Student: A lysine on one of the target's strands meets both CDR1 and CDR2 of the starting nanobody. The target is a DeoR family transcriptional regulator from Bacillota, and both chains are numbered sequentially.

Target: MLPAERRQFILDELYRNKAVAVNELAQQLDVTPMTIRRDLQLLEENGLVEKSHGGAILTESLVKEATYHNRKLVHIEEKQRMAEAALPLIESSMSLYIDAGTTNYELAVVMAKRPWDDLTVVTNDLAIAQVLTSVSGIEVIMLGGHIDAESDSSCGVFATHMVKQMHFDISFLGTQAITPDWRIMTANSEKIDVKRACVAASDKNILLADHSKFKKHKLYYIFDMWLLDMVISDYCAEAAEQQLFEEHQITFIHV

Starting binder: QVQLQESGGGLVQAGGSLRLSCAASGNVTSLDTMGWYRQAPGKERELVASILLEHFTVYADSVKGRFTISRDNAKNTVYLQMNSLKPEDTAVYYCAARVKDYDSGTGYIVSVTVYWGQGTQVTVSS

A model of the two together, with the target as the first chain:
Amino acid sequence: MLPAERRQFILDELYRNKAVAVNELAQQLDVTPMTIRRDLQLLEENGLVEKSHGGAILTESLVKEATYHNRKLVHIEEKQRMAEAALPLIESSMSLYIDAGTTNYELAVVMAKRPWDDLTVVTNDLAIAQVLTSVSGIEVIMLGGHIDAESDSSCGVFATHMVKQMHFDISFLGTQAITPDWRIMTANSEKIDVKRACVAASDKNILLADHSKFKKHKLYYIFDMWLLDMVISDYCAEAAEQQLFEEHQITFIHV
Amino acid sequence: QVQLQESGGGLVQAGGSLRLSCAASGNVTSLDTMGWYRQAPGKERELVASILLEHFTVYADSVKGRFTISRDNAKNTVYLQMNSLKPEDTAVYYCAARVKDYDSGTGYIVSVTVYWGQGTQVTVSS
């Protein structure tokens, strides 16, 4: 077994069992415990696992997210600044998609502070839909499908099929992770096609992500950040990173 | 394939004005965001102005209030009106445009290509 294949086996075991033990892996793979410790060290150096006594667990859980309730409490000032920066993009008579997330929830809150004229909002987020249903001039369409308990949002094949019947002027997207090589990631495979479908259905795609999402990993790849039109964030990009965003013609709004 | 043709550059005295234009040709039905960049000698290329939406434009701080970007979608042309020009505005100015590429089977976006013009020299003498 090649070293890379062995490391992938370790990750697969972590996904299935949520933790691994050095001695059990060594026995399963017929290698020394030292070989497994070296593999775990390399995986930790790459940000993929968190070493523990005698084994490892997934770093920040590649397969889990913090609950919606807990995420609402984190970085709220930054999320509010991002929401305020996003608001001028919205005009009455638009069709919008607002992706699930506590950052996009803050956008919904600021949208709710004023009336609109003939604005249509499609969302898969239960809390966003609830905030916007009472706002004068907004028609809310909630995506159907399986409700993911960690994000309080609909996902899966039915949600994806609904989006494929629609077109949006703007999609406001969220993410749990943006990798060092600028990939948009998710912990939930049922969100992959829904997000891809929303991006394809929209004239403009805007990502709202606070700094804590940058240089992170989750298990599933969705698309490269370069497919997006704008990123709104409190992330402090270095000069080389700003140059890279400009070369891809990504509008990066720092808040 | 998209081609970008810039025009309107030249030599001007400080305080003067120039209007740059950039016409896109080729497969223009997939054009997305257009913008203007500049590169002074010995410096990195930097954003000058970008038009994301008809009502949403972005400007470098150094040109705010002096430069205005506009777009004529019927002609696939973007303009940069440059007023109150300063010697530090001297640079090669480049037009750029995004093209989104879709997979015909899935309909998903598979890549974005950025096209660049050849550049036009703007020289502001004191």
């Amino acid at each position: 077994m090649l070293p890379a294949e062995r490391r992938q086996f370790i990750l697969d075991e972590l996904y299935r069992n949520k933790a691994v033990a050095v001695n059990e892996l060594a026995q399963q793979l017929d290698v020394t415990p030292m070989t497994i410790r070296r593999d775990l060290q390399l995986l930790e150096e790459n940000g993929l696992v968190e070493k523990s006594h005698g084994g490892a667990i997934l770093t920040e859980s590649l397969v889990k997210e913090a609950t919606y309730h807990n995420r609402k409490l984190v970085h709220i000032e930054e999320k509010q600044r991002m929401a305020e920066a996003a608001l001028p993009l919205i005009e009455s008579s638009m069709s919008l998609y607002i992706d699930a997330g506590t950052t996009n929830y803050e956008l919904a809150v600021v949208m709710a502070k004023r009336p609109w004229d003939d604005l249509t909002v499609v969302t898969n987020d239960l809390a966003i839909a609830q905030v916007l249903t009472s706002v004068s001039g907004i028609e809310v369409i909630m995506l159907g499908g399986h409700i993911d308990a960690e994000s309080d949002s609909s996902c899966g094949v039915f949600a994806t099929h609904m989006v494929k019947q629609m077109h949006f002027d703007i999609s406001f997207l969220g993410t749990q992770a943006i990798t060092p090589d600028w990939r948009i990631m998710t912990a939930n495979s049922e969100k992959i096609d829904v997000k891809r479908a929303c991006v394809a259905a929209s004239d403009k795609n805007i990502l709202l992500a606070d700094h804590s999402k940058f240089k992170k990993h989750k298990l599933y790849y969705i698309f490269d950040m370069w497919l997006l039109d704008m990123v709104i964030s409190d992330y402090c990009a270095e000069a080389a990173e700003q140059q890279l965003f400009e070369e891809h013609q990504i509008t990066f709004i720092h808040v | 394939q998209v081609q970008l043709q810039e025009s309107g550059g030249g030599l001007v005295q400080a305080g003067g004005s120039l209007r740059l234009s950039c016409a896109a040709s080729g497969n223009v039905t997939s054009l997305d965001t257009m913008g203007w960049y500049r590169q002074a000698p010995g410096k990195e290329r930097e954003l000058v102005a970008s038009i994301l939406l008809e009502h949403f434009t972005v400007y470098a701080d150094s040109v705010k209030g002096r430069f205005t970007i506009s777009r004529d979608n019927a002609k696939n042309t973007v303009y940069l009106q440059m007023n109150s020009l300063k010697p530090e505005d001297t640079a090669v100015y480049y037009c750029a445009a995004r093209v989104k590429d879709y997979d015909s089977g899935t309909g998903y976006i598979v890549s974005v290509t950025v096209y660049w013009g050849q550049g036009t020299q703007v020289t502001v003498s004191s």

Tutor: That lysine is the target's K204. Every structure and binding outcome here is computed, not measured.

Student: Is H55→R/K100→H predicted to bind worse than the start?

Tutor: Yes, far worse. In the binder's CDR2, H55 hydrogen-bonds to the target's E91 and L89 backbone; arginine pairs with D169 instead. In CDR3, histidine loses K100's salt bridge to the target's D229, and the pose shifts. Either mutation could be responsible.

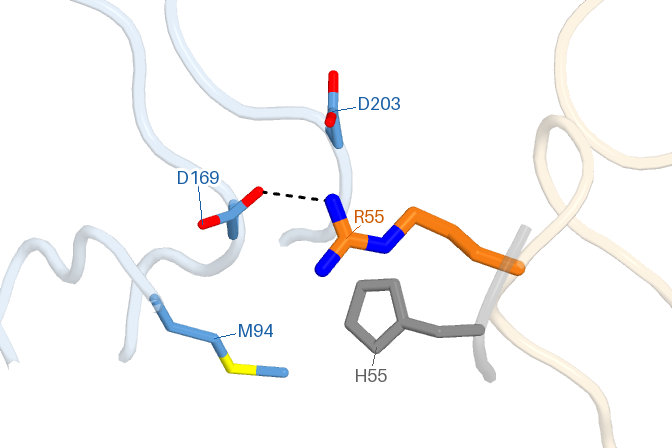
H55→R near the target's M94, D169 and D203, with the old binder laid onto the new pose (old side chain gray, new orange, target blue). The close-ups each come from a single predicted structure, whose polar contacts are dashed; the text goes by what most predictions agree on, which may be fewer bonds.

Student: Is it correct that A97→H/I109→L outperforms the start?

Tutor: Correct, in the prediction, and it becomes the current lead. Leucine in CDR3 keeps isoleucine's hydrophobic contacts with the target's V199 and L227, though not A200. Histidine loses A97's backbone hydrogen bond to the target's Q249. These contacts don't explain the gain.

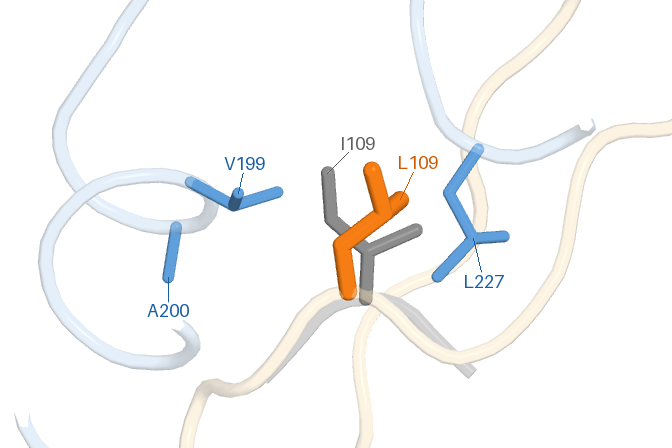
I109→L with the target's V199, A200 and L227.

Student: Evaluate G107→F: better, worse or equivalent?

Tutor: A far worse predicted binder. G107 only grazes the target's A200, and with phenylalanine no reliable pose emerges. CDR3 may need glycine's flexibility or small size here.

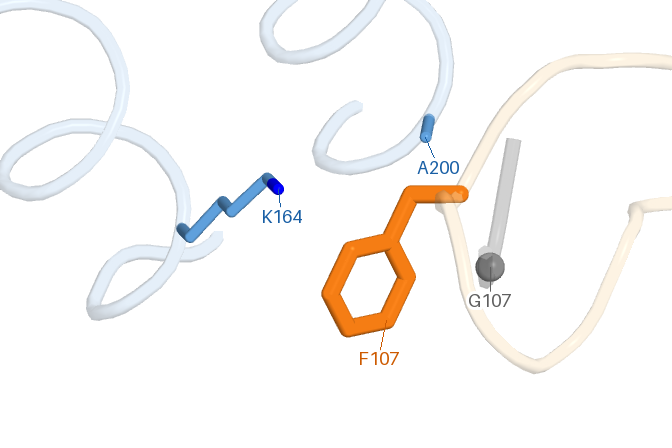
G107→F with the target's K164 and A200.

Student: Is R98→K expected to increase affinity?

Tutor: No, little change is expected, so arginine stays. It hydrogen-bonds to the target's backbone at W226, L228, H248 and Q249 and pairs with D229. Lysine keeps the L228 and Q249 bonds, so a long, positive donor may suffice.

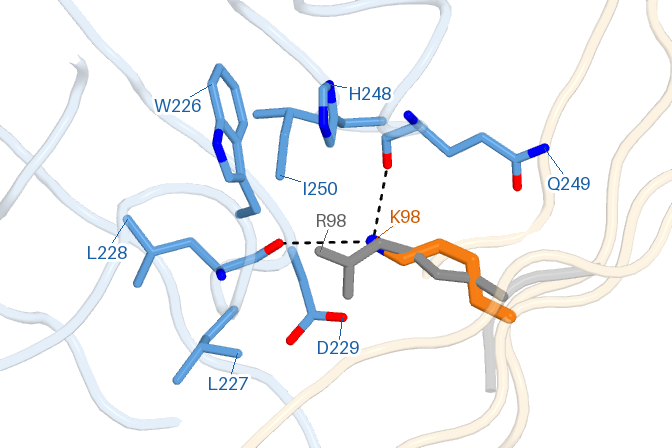
R98→K with the target's W226, L228, D229, H248 and Q249.

Student: Would D32→S/F56→L bind more weakly or more strongly?

Tutor: Probably neither; the predictions are about equal, and the current lead stands. In CDR1, serine only brushes the target's K204, as aspartate does. Leucine keeps F56's contacts with the target's L89 and M230 but loses P88, suggesting that the ring is dispensable.

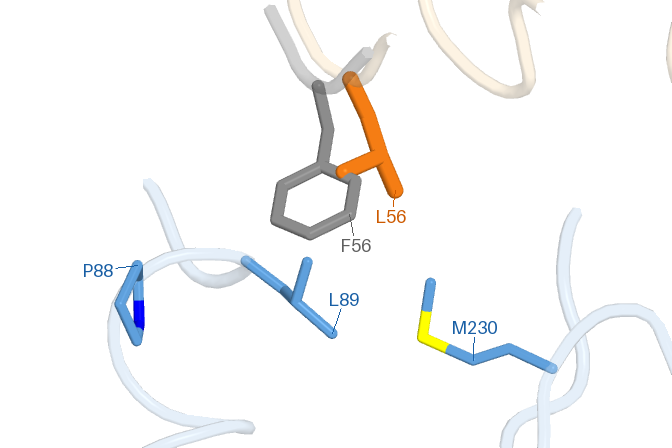
F56→L with the target's P88, L89 and M230.

Student: Is L109→F going to bind worse?

Tutor: Yes, far worse, by prediction. Leucine rests against the target's V199 and L227, while phenylalanine finds no lasting contact. The ring may be too bulky for that spot.

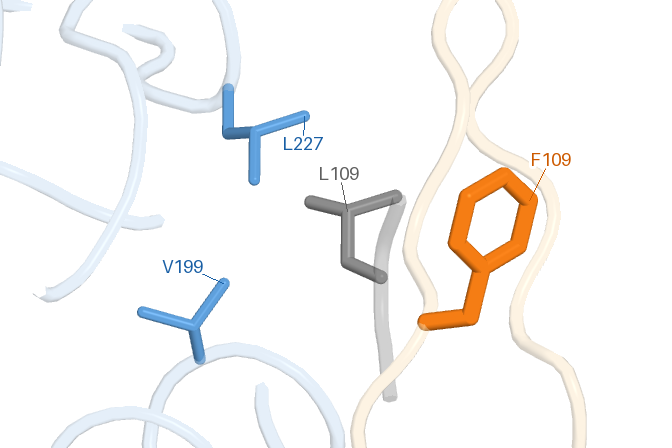
L109→F with the target's V199 and L227.

Student: Is it fair to say H55→Y/L109→V/V110→I outperforms the current lead?

Tutor: No, it is predicted to underperform badly. The mutations replace the histidine bonded to the target's E91, the leucine against V199, and a valine grazing L227. With no trustworthy pose, I can't divide the blame.

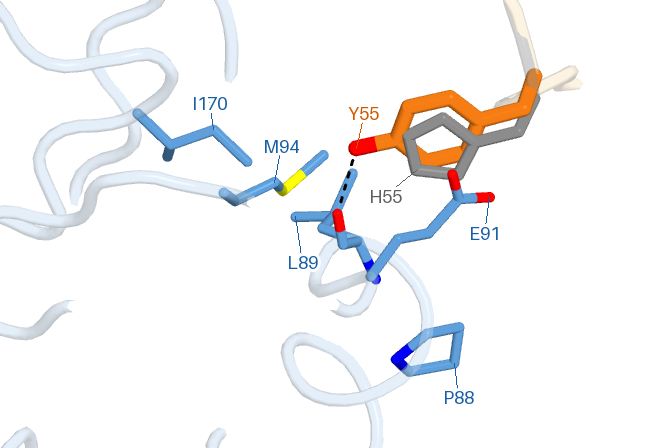
H55→Y with the target's P88, L89, E91, M94 and I170.

Student: How does L109→Q rate: better, worse or equivalent?

Tutor: Far worse in the model. Glutamine loses the contacts with the target's V199 and L227, and the binder's T33 and L52 lose their hydrogen bonds to K204. A polar amide probably suits that hydrophobic patch poorly.

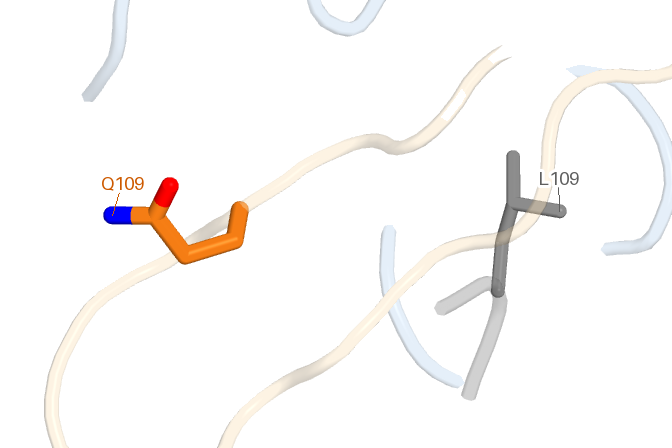
L109→Q, with the old binder laid onto the new pose and no target residue close enough to draw.

Student: Should we expect K100→Q to increase affinity?

Tutor: No, a large decrease is expected. Lysine bonds to the target's D203 backbone and forms a salt bridge with D229; the glutamine design has no convincing pose. Glutamine can donate hydrogen bonds but is neutral, so the charge likely matters.

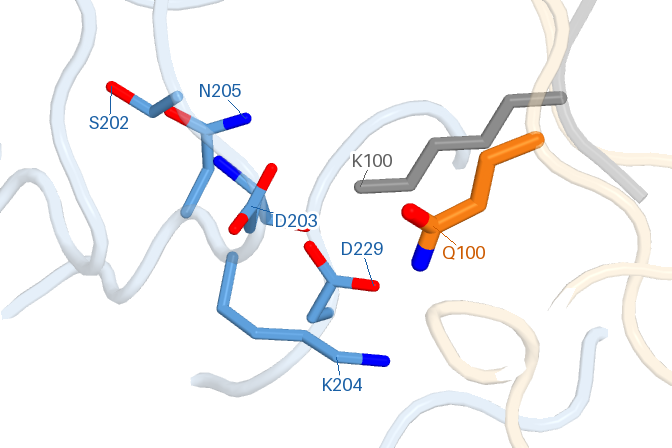
K100→Q laid onto the earlier design's pose, with the target's D203, K204 and D229.

Student: Would H97→A bind more weakly or more strongly?

Tutor: More strongly, the prediction says, and it becomes the current lead. Histidine hardly reaches the target's Q249, whereas alanine restores the backbone hydrogen bond, and the binder's D32 regains its salt bridge to K204. Only I109→L now differs from the start, so that mutation earns the earlier gain.

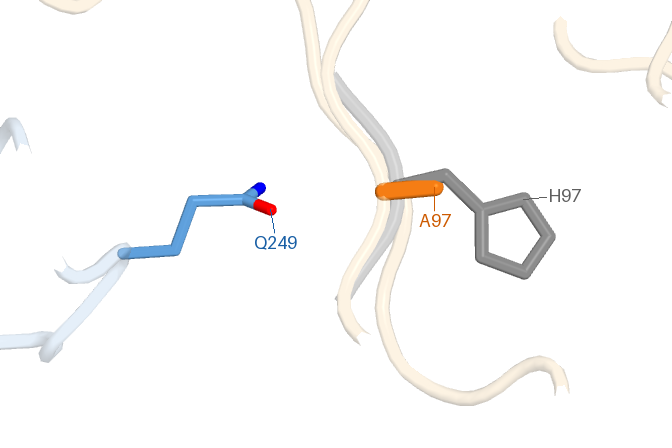
H97→A with the target's Q249.

Student: Is D32→S/T57→S/V114→I going to bind worse?

Tutor: No, it is predicted to bind better, and all three mutations carry forward. S32 gives up the salt bridge to the target's K204 but removes a negative charge near D229. Position 57 has no steady contact either way, and the larger I114 lies against the target's H248 and Q249 as valine does. No single mutation can take the credit.

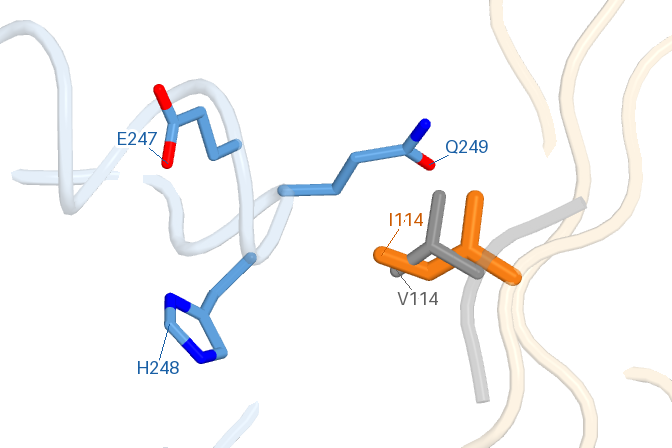
V114→I with the target's E247, H248 and Q249.

Student: Is it correct that A96→Y/L109→V beats the current lead?

Tutor: Incorrect; its predicted binding is worse. Tyrosine presses on the target's Q249, which alanine only skims, and valine keeps V199 and L227 while adding A200. But the binder's T33 loses its bond to K204, and I114 leaves H248. Local gains may come at a cost elsewhere.

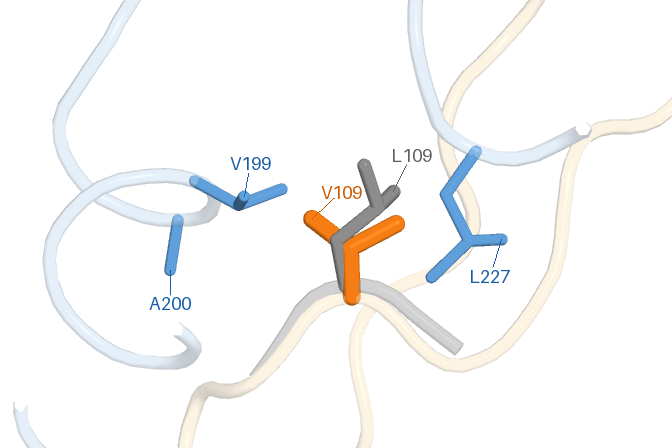
L109→V with the target's V199, A200 and L227.

Student: Evaluate Y108→N: better, worse or equivalent?

Tutor: Equivalent, as computed, so tyrosine stays. It lies against the target's K164, R196 and A197, while asparagine merely grazes R196 and A200. That packing apparently adds little.

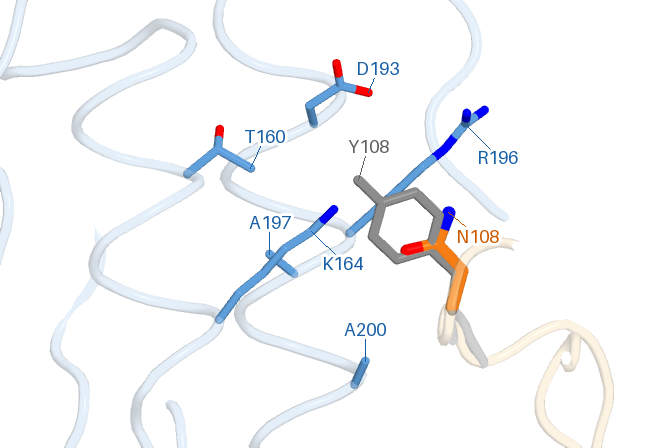
Y108→N with the target's K164, R196, A197 and A200.

Student: Is V58→Q/R98→L expected to raise affinity?

Tutor: No, a steep drop is expected, with no dependable pose. V58 sits against the target's T251, and leucine's side chain cannot replace R98's hydrogen bonds to the target's backbone. That loss would fit lysine being tolerated, but V58→Q may contribute too.

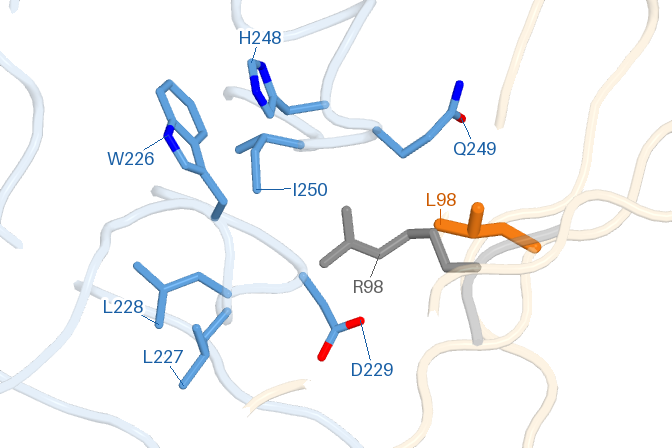
R98→L with the target's W226, L228, H248 and Q249.

Student: Would F56→K bind more weakly or more strongly?

Tutor: Far more weakly, according to the prediction. Lysine still touches the target's L89 and M230 and adds I253, but the binder loses hydrogen bonds from T33, L52 and H55. This patch seems to accept phenylalanine or leucine and resist a charge.

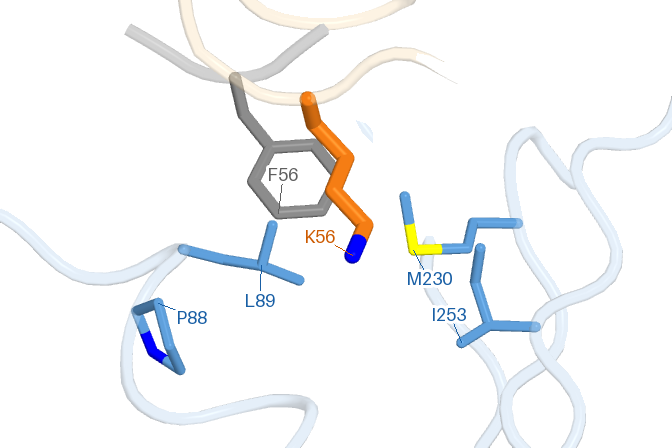
F56→K with the target's P88, L89, M230 and I253.

Student: Which design is best overall?

Tutor: The one carrying D32→S/T57→S/I109→L/V114→I. It is predicted to bind far better than the start, with a confidently modelled interface.

Final binder: QVQLQESGGGLVQAGGSLRLSCAASGNVTSLSTMGWYRQAPGKERELVASILLEHFSVYADSVKGRFTISRDNAKNTVYLQMNSLKPEDTAVYYCAARVKDYDSGTGYLVSVTIYWGQGTQVTVSS

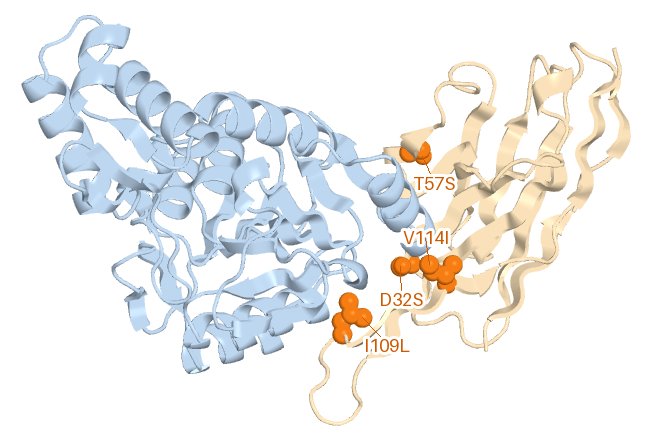
The final complex, with the target pale blue, the binder pale orange and side chains that differ from the start as orange spheres.

Student: What does this target want from a binder?

Tutor: The predictions favor leucine at binder position 109 against the target's V199 and L227, and a hydrophobic residue at 56 against L89 and M230. They favor lysine at 100 for the target's D229, and arginine or lysine at 98 for the backbone around L228 and Q249. The best design also keeps T33 and L52 bonded to the target's K204, and H55 to E91, though no design changes H55 alone. Position 108 looks forgiving. The predictions argue against a ring or polar amide at 109, bulk at 107, lysine at 56, and losing the charge at 100.